Client: The target is a HicB family antitoxin from a Dyadobacter type II toxin-antitoxin system: MKKPKIVLEVIKEEDGFSAIADIDDKFIGTQGDNMDELKQNILEVVNLTFSEDGFTYSIDEIELRLPIEKPETLLH

The starting design is a nanobody, numbered sequentially along its chain: QLQLVESGGGLVQAGGSLRLSCTASGSTDLWGWFRQGPGKEREFVAYIFVDSGSTYYADSVKGRFTISRDNAKNTLYLQMNSLKSEDTAVYYCAAQDLDRLGSQVWGKGTRVTVSS

Modelled complex:
């Protein structure tokens, strides 16, 4: 089994951030009050989710899709 | 083991409404709905983060669908209004439970058919 590439969509909220992904047959998501907390929580949930498959991720192996100069609406 | 059971699907005319239900056998942290239309990839519909209550919707359903949860019944709902033929799909309930080492659970799906 090949190690999946992890891409999460980041959503700016009024009081923080959310990140979600649908990767292979995995549904994952987490939240954070700021970007540093979000990244820590992403690392934790990704490693919990994929540890049963024998994979371990570092933060530089995880891609975050961030909105750039966008309104507070959903990502396009 | 966490299990999700969907119900409420059926045949409905365009412009009509349906409410889907999903009952969980255990705790959930992220809970939501996906759908897969004929010949299409599975797509996100709506999420709710259980602790914060934050909700998110795909653009295609925003303003027409409402996700909600009844904590006492451990049940997730998707109220679907103003249904269109493109809403025809198998709707899946999905959940994440971080207390069980990031367990991921999908329901078997419930079919929604919207006829014109």
């Amino acid at each position: 089994m090949k190690k999946p590439k992890i891409v999460l969509e980041v959503i700016k909220e009024e009081d923080g951030f959310s990140a979600i992904a649908d990767i292979d047959d995995k549904f994952i998501g987490t939240q954070g009050d700021n970007m540093d907390e979000l990244k820590q929580n992403i690392l934790e949930v990704v490693n919990l989710t994929f540890s049963e498959d024998g994979f371990t991720y570092s933060i530089d192996e995880i891609e975050l899709r961030l909105p750039i100069e966008k309104p507070e609406t959903l990502l396009h | 083991q966490l299990q999700l059971v969907e119900s409420g699907g059926g045949l409905v005319q365009a412009g009509g409404s349906l409410r889907l239900s999903c009952t969980a056998s255990g705790s959930t942290d992220l809970w939501g709905w996906f759908r897969q239309g004929p010949g299409k990839e599975r797509e996100f519909v709506a999420y709710i983060f259980v602790d914060s209550g934050s909700t998110y919707y795909a653009d295609s359903v925003k303003g027409r669908f409402t996700i909600s949860r009844d904590n006492a019944k451990n049940t997730l709902y998707l109220q679907m209004n103003s249904l269109k033929s493109e809403d025809t799909a198998v709707y899946y309930c999905a959940a994440q439970d971080l207390d069980r080492l990031g367990s991921q659970v999908w329901g078997k799906g419930t079919r929604v058919t919207v006829s014109s």

How does it sit?

Consultant: It lies across the target's strands. Binder Leu30, Phe34, Ala94, Gln104 and Trp106 surround target Phe27, while binder Tyr47, Phe49 and Tyr56 cover nearby strand residues. Binder Gln96 hydrogen-bonds to the backbone of target Gly29, and binder Arg42 forms salt bridges with target Asp22 and Asp25. All structures and effects here are computed predictions, so real binding may differ.

Client: What does Leu30→Ala do to the nanobody?

Consultant: It is expected to make a weaker binder. Leucine rests against target Phe27 and Gly29, whereas the alanine design cannot be placed reliably. A lone methyl group probably covers too little of that surface.

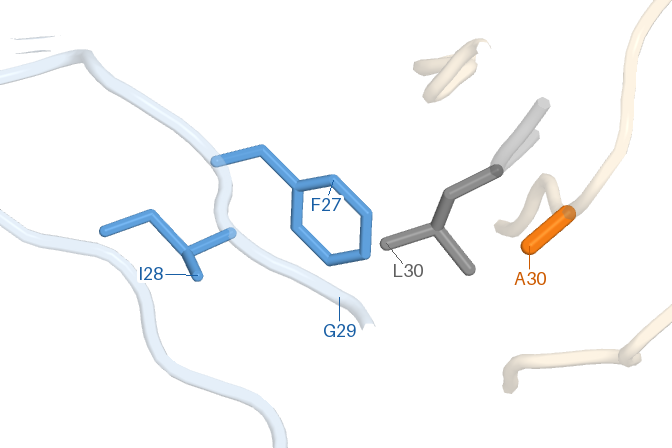
Leu30→Ala beside target Phe27, Ile28 and Gly29, with the old side chain gray, the new one orange and target residues blue. In every panel, a dashed line is a polar contact in that particular model; a bond that most other predictions lack is treated as absent in the text.

Client: And Ser54→Gly?

Consultant: This design is also expected to be a weaker binder than the start. Serine only brushes target Glu13 and Gln31, yet with glycine the binding arrangement becomes uncertain. Such faint contacts explain little, though glycine may loosen the binder's loop.

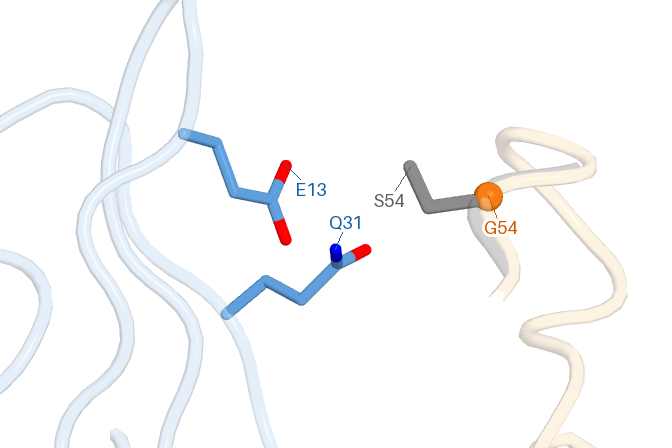
Ser54→Gly, laid onto the earlier design's pose, near target Glu13 and Gln31.

Client: How about Trp31→Met?

Consultant: A stronger binder is expected, and this design becomes the current lead. Both side chains merely graze target Phe27, so direct contact does not explain the gain. Methionine may fit better within the nanobody itself.

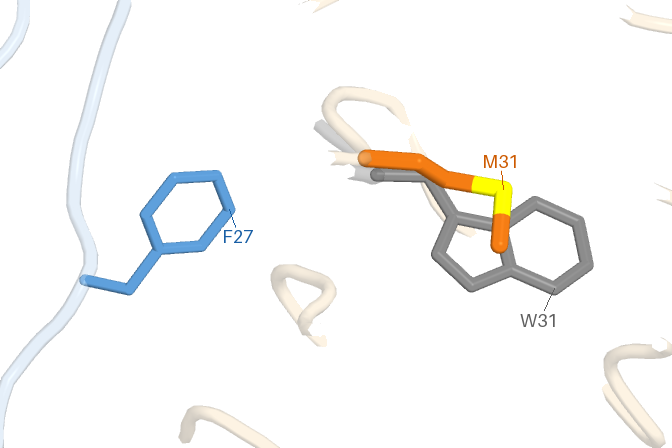
Trp31→Met near target Phe27.

Client: With Met31 in place, what follows from Leu30→Thr?

Consultant: The design is expected to be a weaker binder than the current lead. Threonine hardly reaches target Phe27 and Gly29, where leucine packs, and binder Gln96 loses its hydrogen bond to the Gly29 backbone. A shorter, more polar side chain seems to suit this patch poorly, despite some new packing elsewhere.

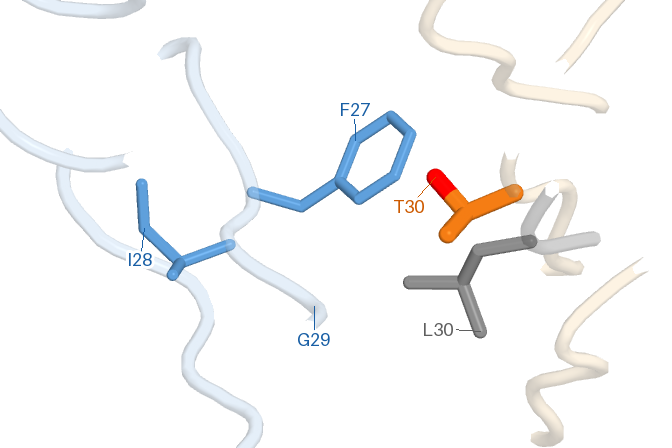
Leu30→Thr beside target Phe27, Ile28 and Gly29.

Client: What about Gln96→Leu?

Consultant: That is expected to be a much weaker binder. Glutamine lies against target Ile28 and Gly29 and bonds to the latter's backbone, while the leucine design has no dependable placement. Leucine's side chain cannot hydrogen-bond, which suggests the amide is an important anchor.

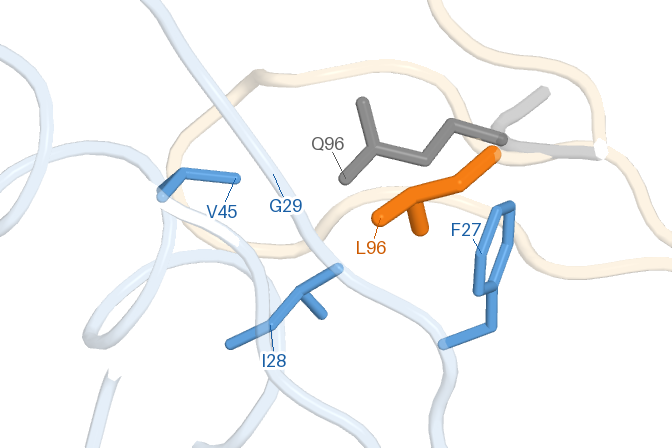
Gln96→Leu, laid onto the earlier design's pose, with target Phe27, Ile28, Gly29 and Val45.

Client: How does Tyr56→Leu fare?

Consultant: The prediction is a weaker binder. In the current lead, tyrosine contacts target Ile11; leucine keeps that contact and adds target Ile20. The extra contact does not translate into a gain, perhaps because the broad aromatic ring fits this surface better.

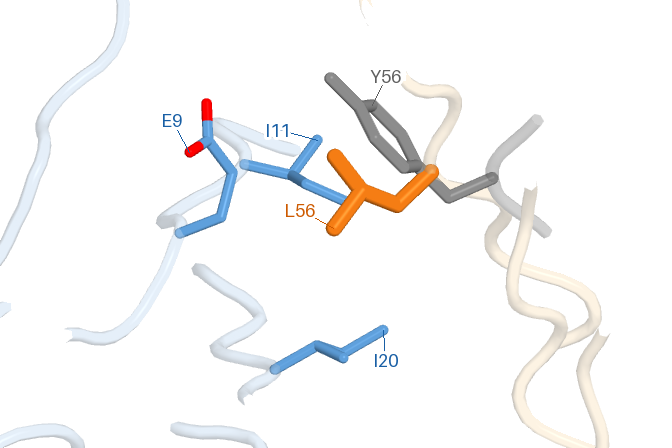
Tyr56→Leu with target Glu9, Ile11 and Ile20.

Client: And Gln104→Asn?

Consultant: It is expected to bind about as well, so the current lead stays. Both amides sit against target Lys26 and Phe27. Asparagine also makes a hydrogen bond to the Phe27 backbone, which the current lead lacks, but with no evident benefit.

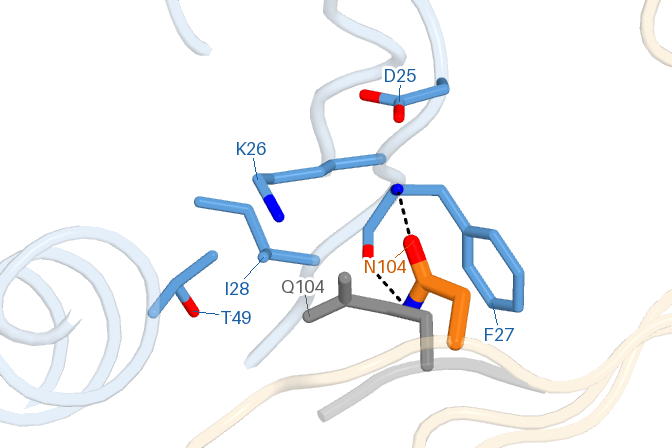
Gln104→Asn beside target Lys26, Phe27 and their neighbours.

Client: What happens with Asp29→Tyr?

Consultant: This design is expected to be a stronger binder and takes over as the current lead. Aspartate has no consistent partner on the target, whereas tyrosine lies against target Thr30 and hydrogen-bonds to the backbone of target Gln31. Reaching this stretch of strand apparently outweighs binder Leu30 losing contact with target Gly29.

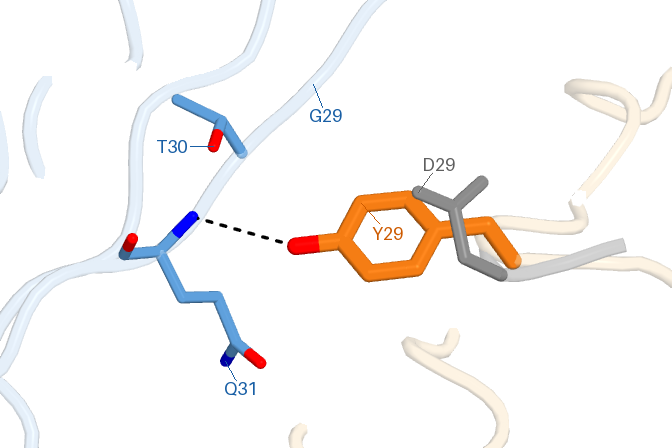
Asp29→Tyr alongside target Gly29, Thr30 and Gln31.

Client: On top of Tyr29 and Met31, what does Gly102→Leu give?

Consultant: A weaker binder is predicted. Glycine skims target Leu48 and Thr49, and leucine only skims Val45 in the same helix, so the added bulk buys no real packing. Binder Trp106 also loses its hydrogen bond to the backbone of target Asp25, possibly because the binder's loop shifts.

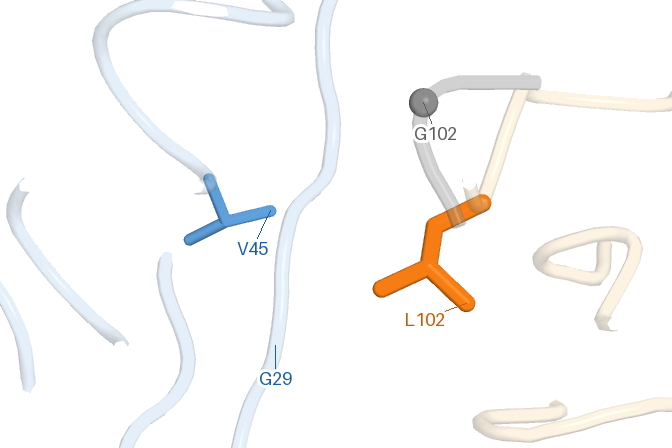
Gly102→Leu, with the old binder laid onto the new pose, near target Gly29 and Val45.

Client: What of Tyr29→Asn?

Consultant: It is expected to be a weaker binder, so tyrosine stays. The packing against target Thr30 and the backbone bond to target Gln31 give way to a faint touch on Gln31. Asparagine can hydrogen-bond, but probably lacks the necessary reach and surface.

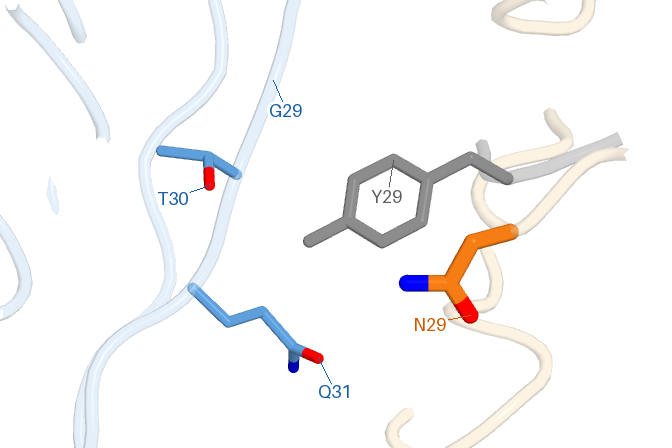
Tyr29→Asn alongside target Gly29, Thr30 and Gln31.

Client: And Leu30→Trp?

Consultant: Here a far weaker binder is expected. Leucine fits against target Phe27, but with tryptophan no convincing complex emerges. The double ring is probably too bulky, so being hydrophobic seems insufficient at this position.

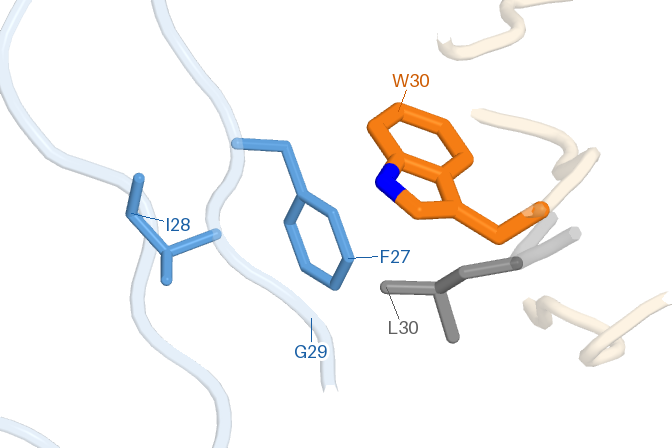
Leu30→Trp beside target Phe27, Ile28 and Gly29.

Client: How does Met31→Leu compare?

Consultant: Predicted binding is essentially unchanged, and the current lead keeps methionine. Each residue makes only glancing contact with target Phe27, and either medium-sized hydrophobic side chain appears acceptable.

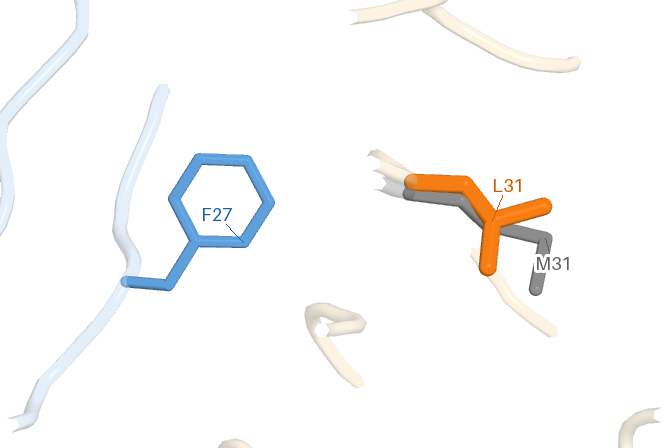
Met31→Leu near target Phe27.

Client: What does Tyr56→Val do?

Consultant: The result is expected to be a weaker binder. Valine contacts target Ile11 just as tyrosine does, so the contacts offer no explanation. Together with the leucine design, this suggests that smaller aliphatic side chains cannot stand in for tyrosine here.

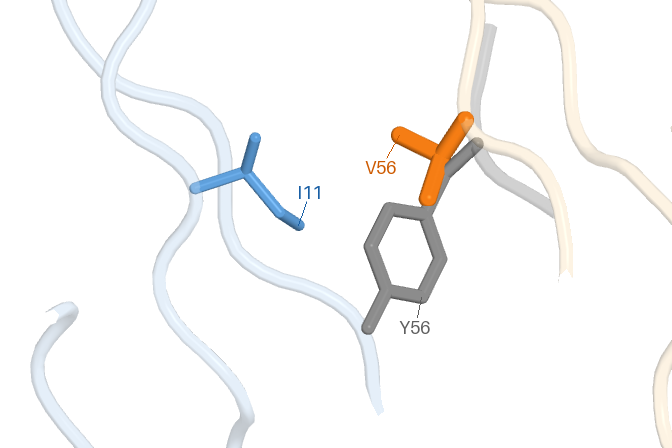
Tyr56→Val next to target Ile11.

Client: And Tyr47→His?

Consultant: A comparable binder is expected, and the change is not carried forward. Histidine preserves tyrosine's packing against target Ile20 and Phe27 and adds a hydrogen bond to target Asp22. Either ring seems adequate, and the new bond may only repay the cost of taking polar groups out of water.

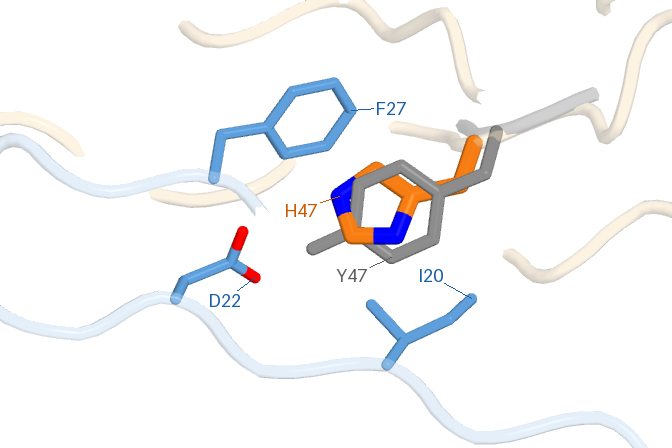
Tyr47→His among target Ile20, Asp22 and Phe27.

Client: What comes of Gln104→Thr?

Consultant: It is expected to be a stronger binder, making it the current lead. Threonine retains glutamine's contacts with target Lys26 and Phe27 and adds a hydrogen bond to the Phe27 backbone, while binder Leu30 gains contact with target Ile28. Asparagine makes that bond too without a gain, so threonine's branched, strand-favoring shape may be what counts.

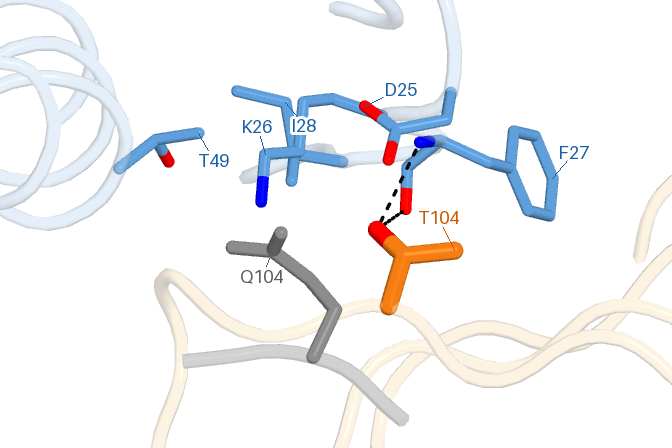
Gln104→Thr beside target Lys26, Phe27 and their neighbours.

Client: With Thr104 included, how does Leu30→Asn fare?

Consultant: The expectation is a much weaker binder. Leucine now nestles among target Ile20, Phe27 and Ile28, while the asparagine design finds no reliable position. An amide of similar size is probably too polar for these greasy neighbours.

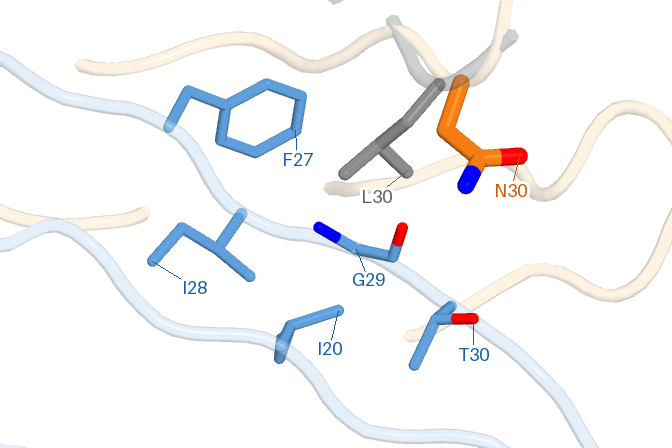
Leu30→Asn with target Ile20, Phe27, Ile28, Gly29 and Thr30.

Client: And Met31→Trp?

Consultant: Restoring tryptophan is expected to give a weaker binder, so methionine stays. Both scarcely touch target Phe27, and binder Tyr56 even gains hydrogen bonds to target Glu13 and Ser18. The contacts do not account for the loss, but it agrees with the earlier comparison of these two residues.

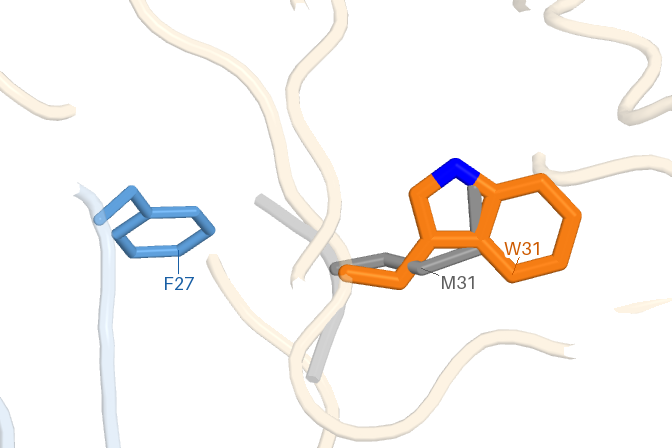
Met31→Trp near target Phe27.

Client: Which design ranks highest overall?

Consultant: The one carrying Asp29→Tyr + Trp31→Met + Gln104→Thr. It is expected to be a much stronger binder than the start, and its interface is predicted with confidence. Its sequence is: QLQLVESGGGLVQAGGSLRLSCTASGSTYLMGWFRQGPGKEREFVAYIFVDSGSTYYADSVKGRFTISRDNAKNTLYLQMNSLKSEDTAVYYCAAQDLDRLGSTVWGKGTRVTVSS

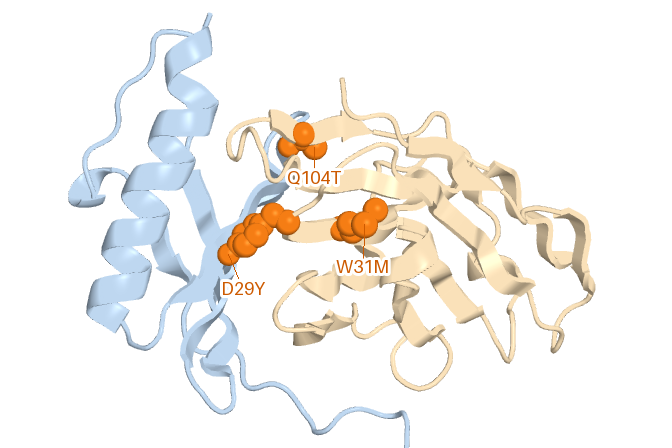
The whole final complex, with the target pale blue, the binder pale orange and the side chains from Asp29→Tyr + Trp31→Met + Gln104→Thr as orange spheres.

Client: So what does this target want from a binder?

Consultant: The predictions favor well-fitted hydrophobic packing around target Phe27 and Ile20, combined with hydrogen bonds to the backbone of the Phe27 strand. On the binder, that means leucine at 30, glutamine at 96 and threonine at 104, with tyrosine at 29 reaching target Thr30. They also favor tyrosine at 56 over target Ile11, a ring such as tyrosine or histidine at 47, and methionine or leucine at 31. Binder Phe34, Arg42, Phe49 and Trp106 support the modelled interface, though no change tests them.

The binder changes to avoid are a small, polar or oversized residue at 30, leucine at 96, short polar residues at 29, smaller aliphatic ones at 56, tryptophan at 31, glycine at 54 and leucine at 102. An extra contact or hydrogen bond alone does not reliably make a stronger predicted binder.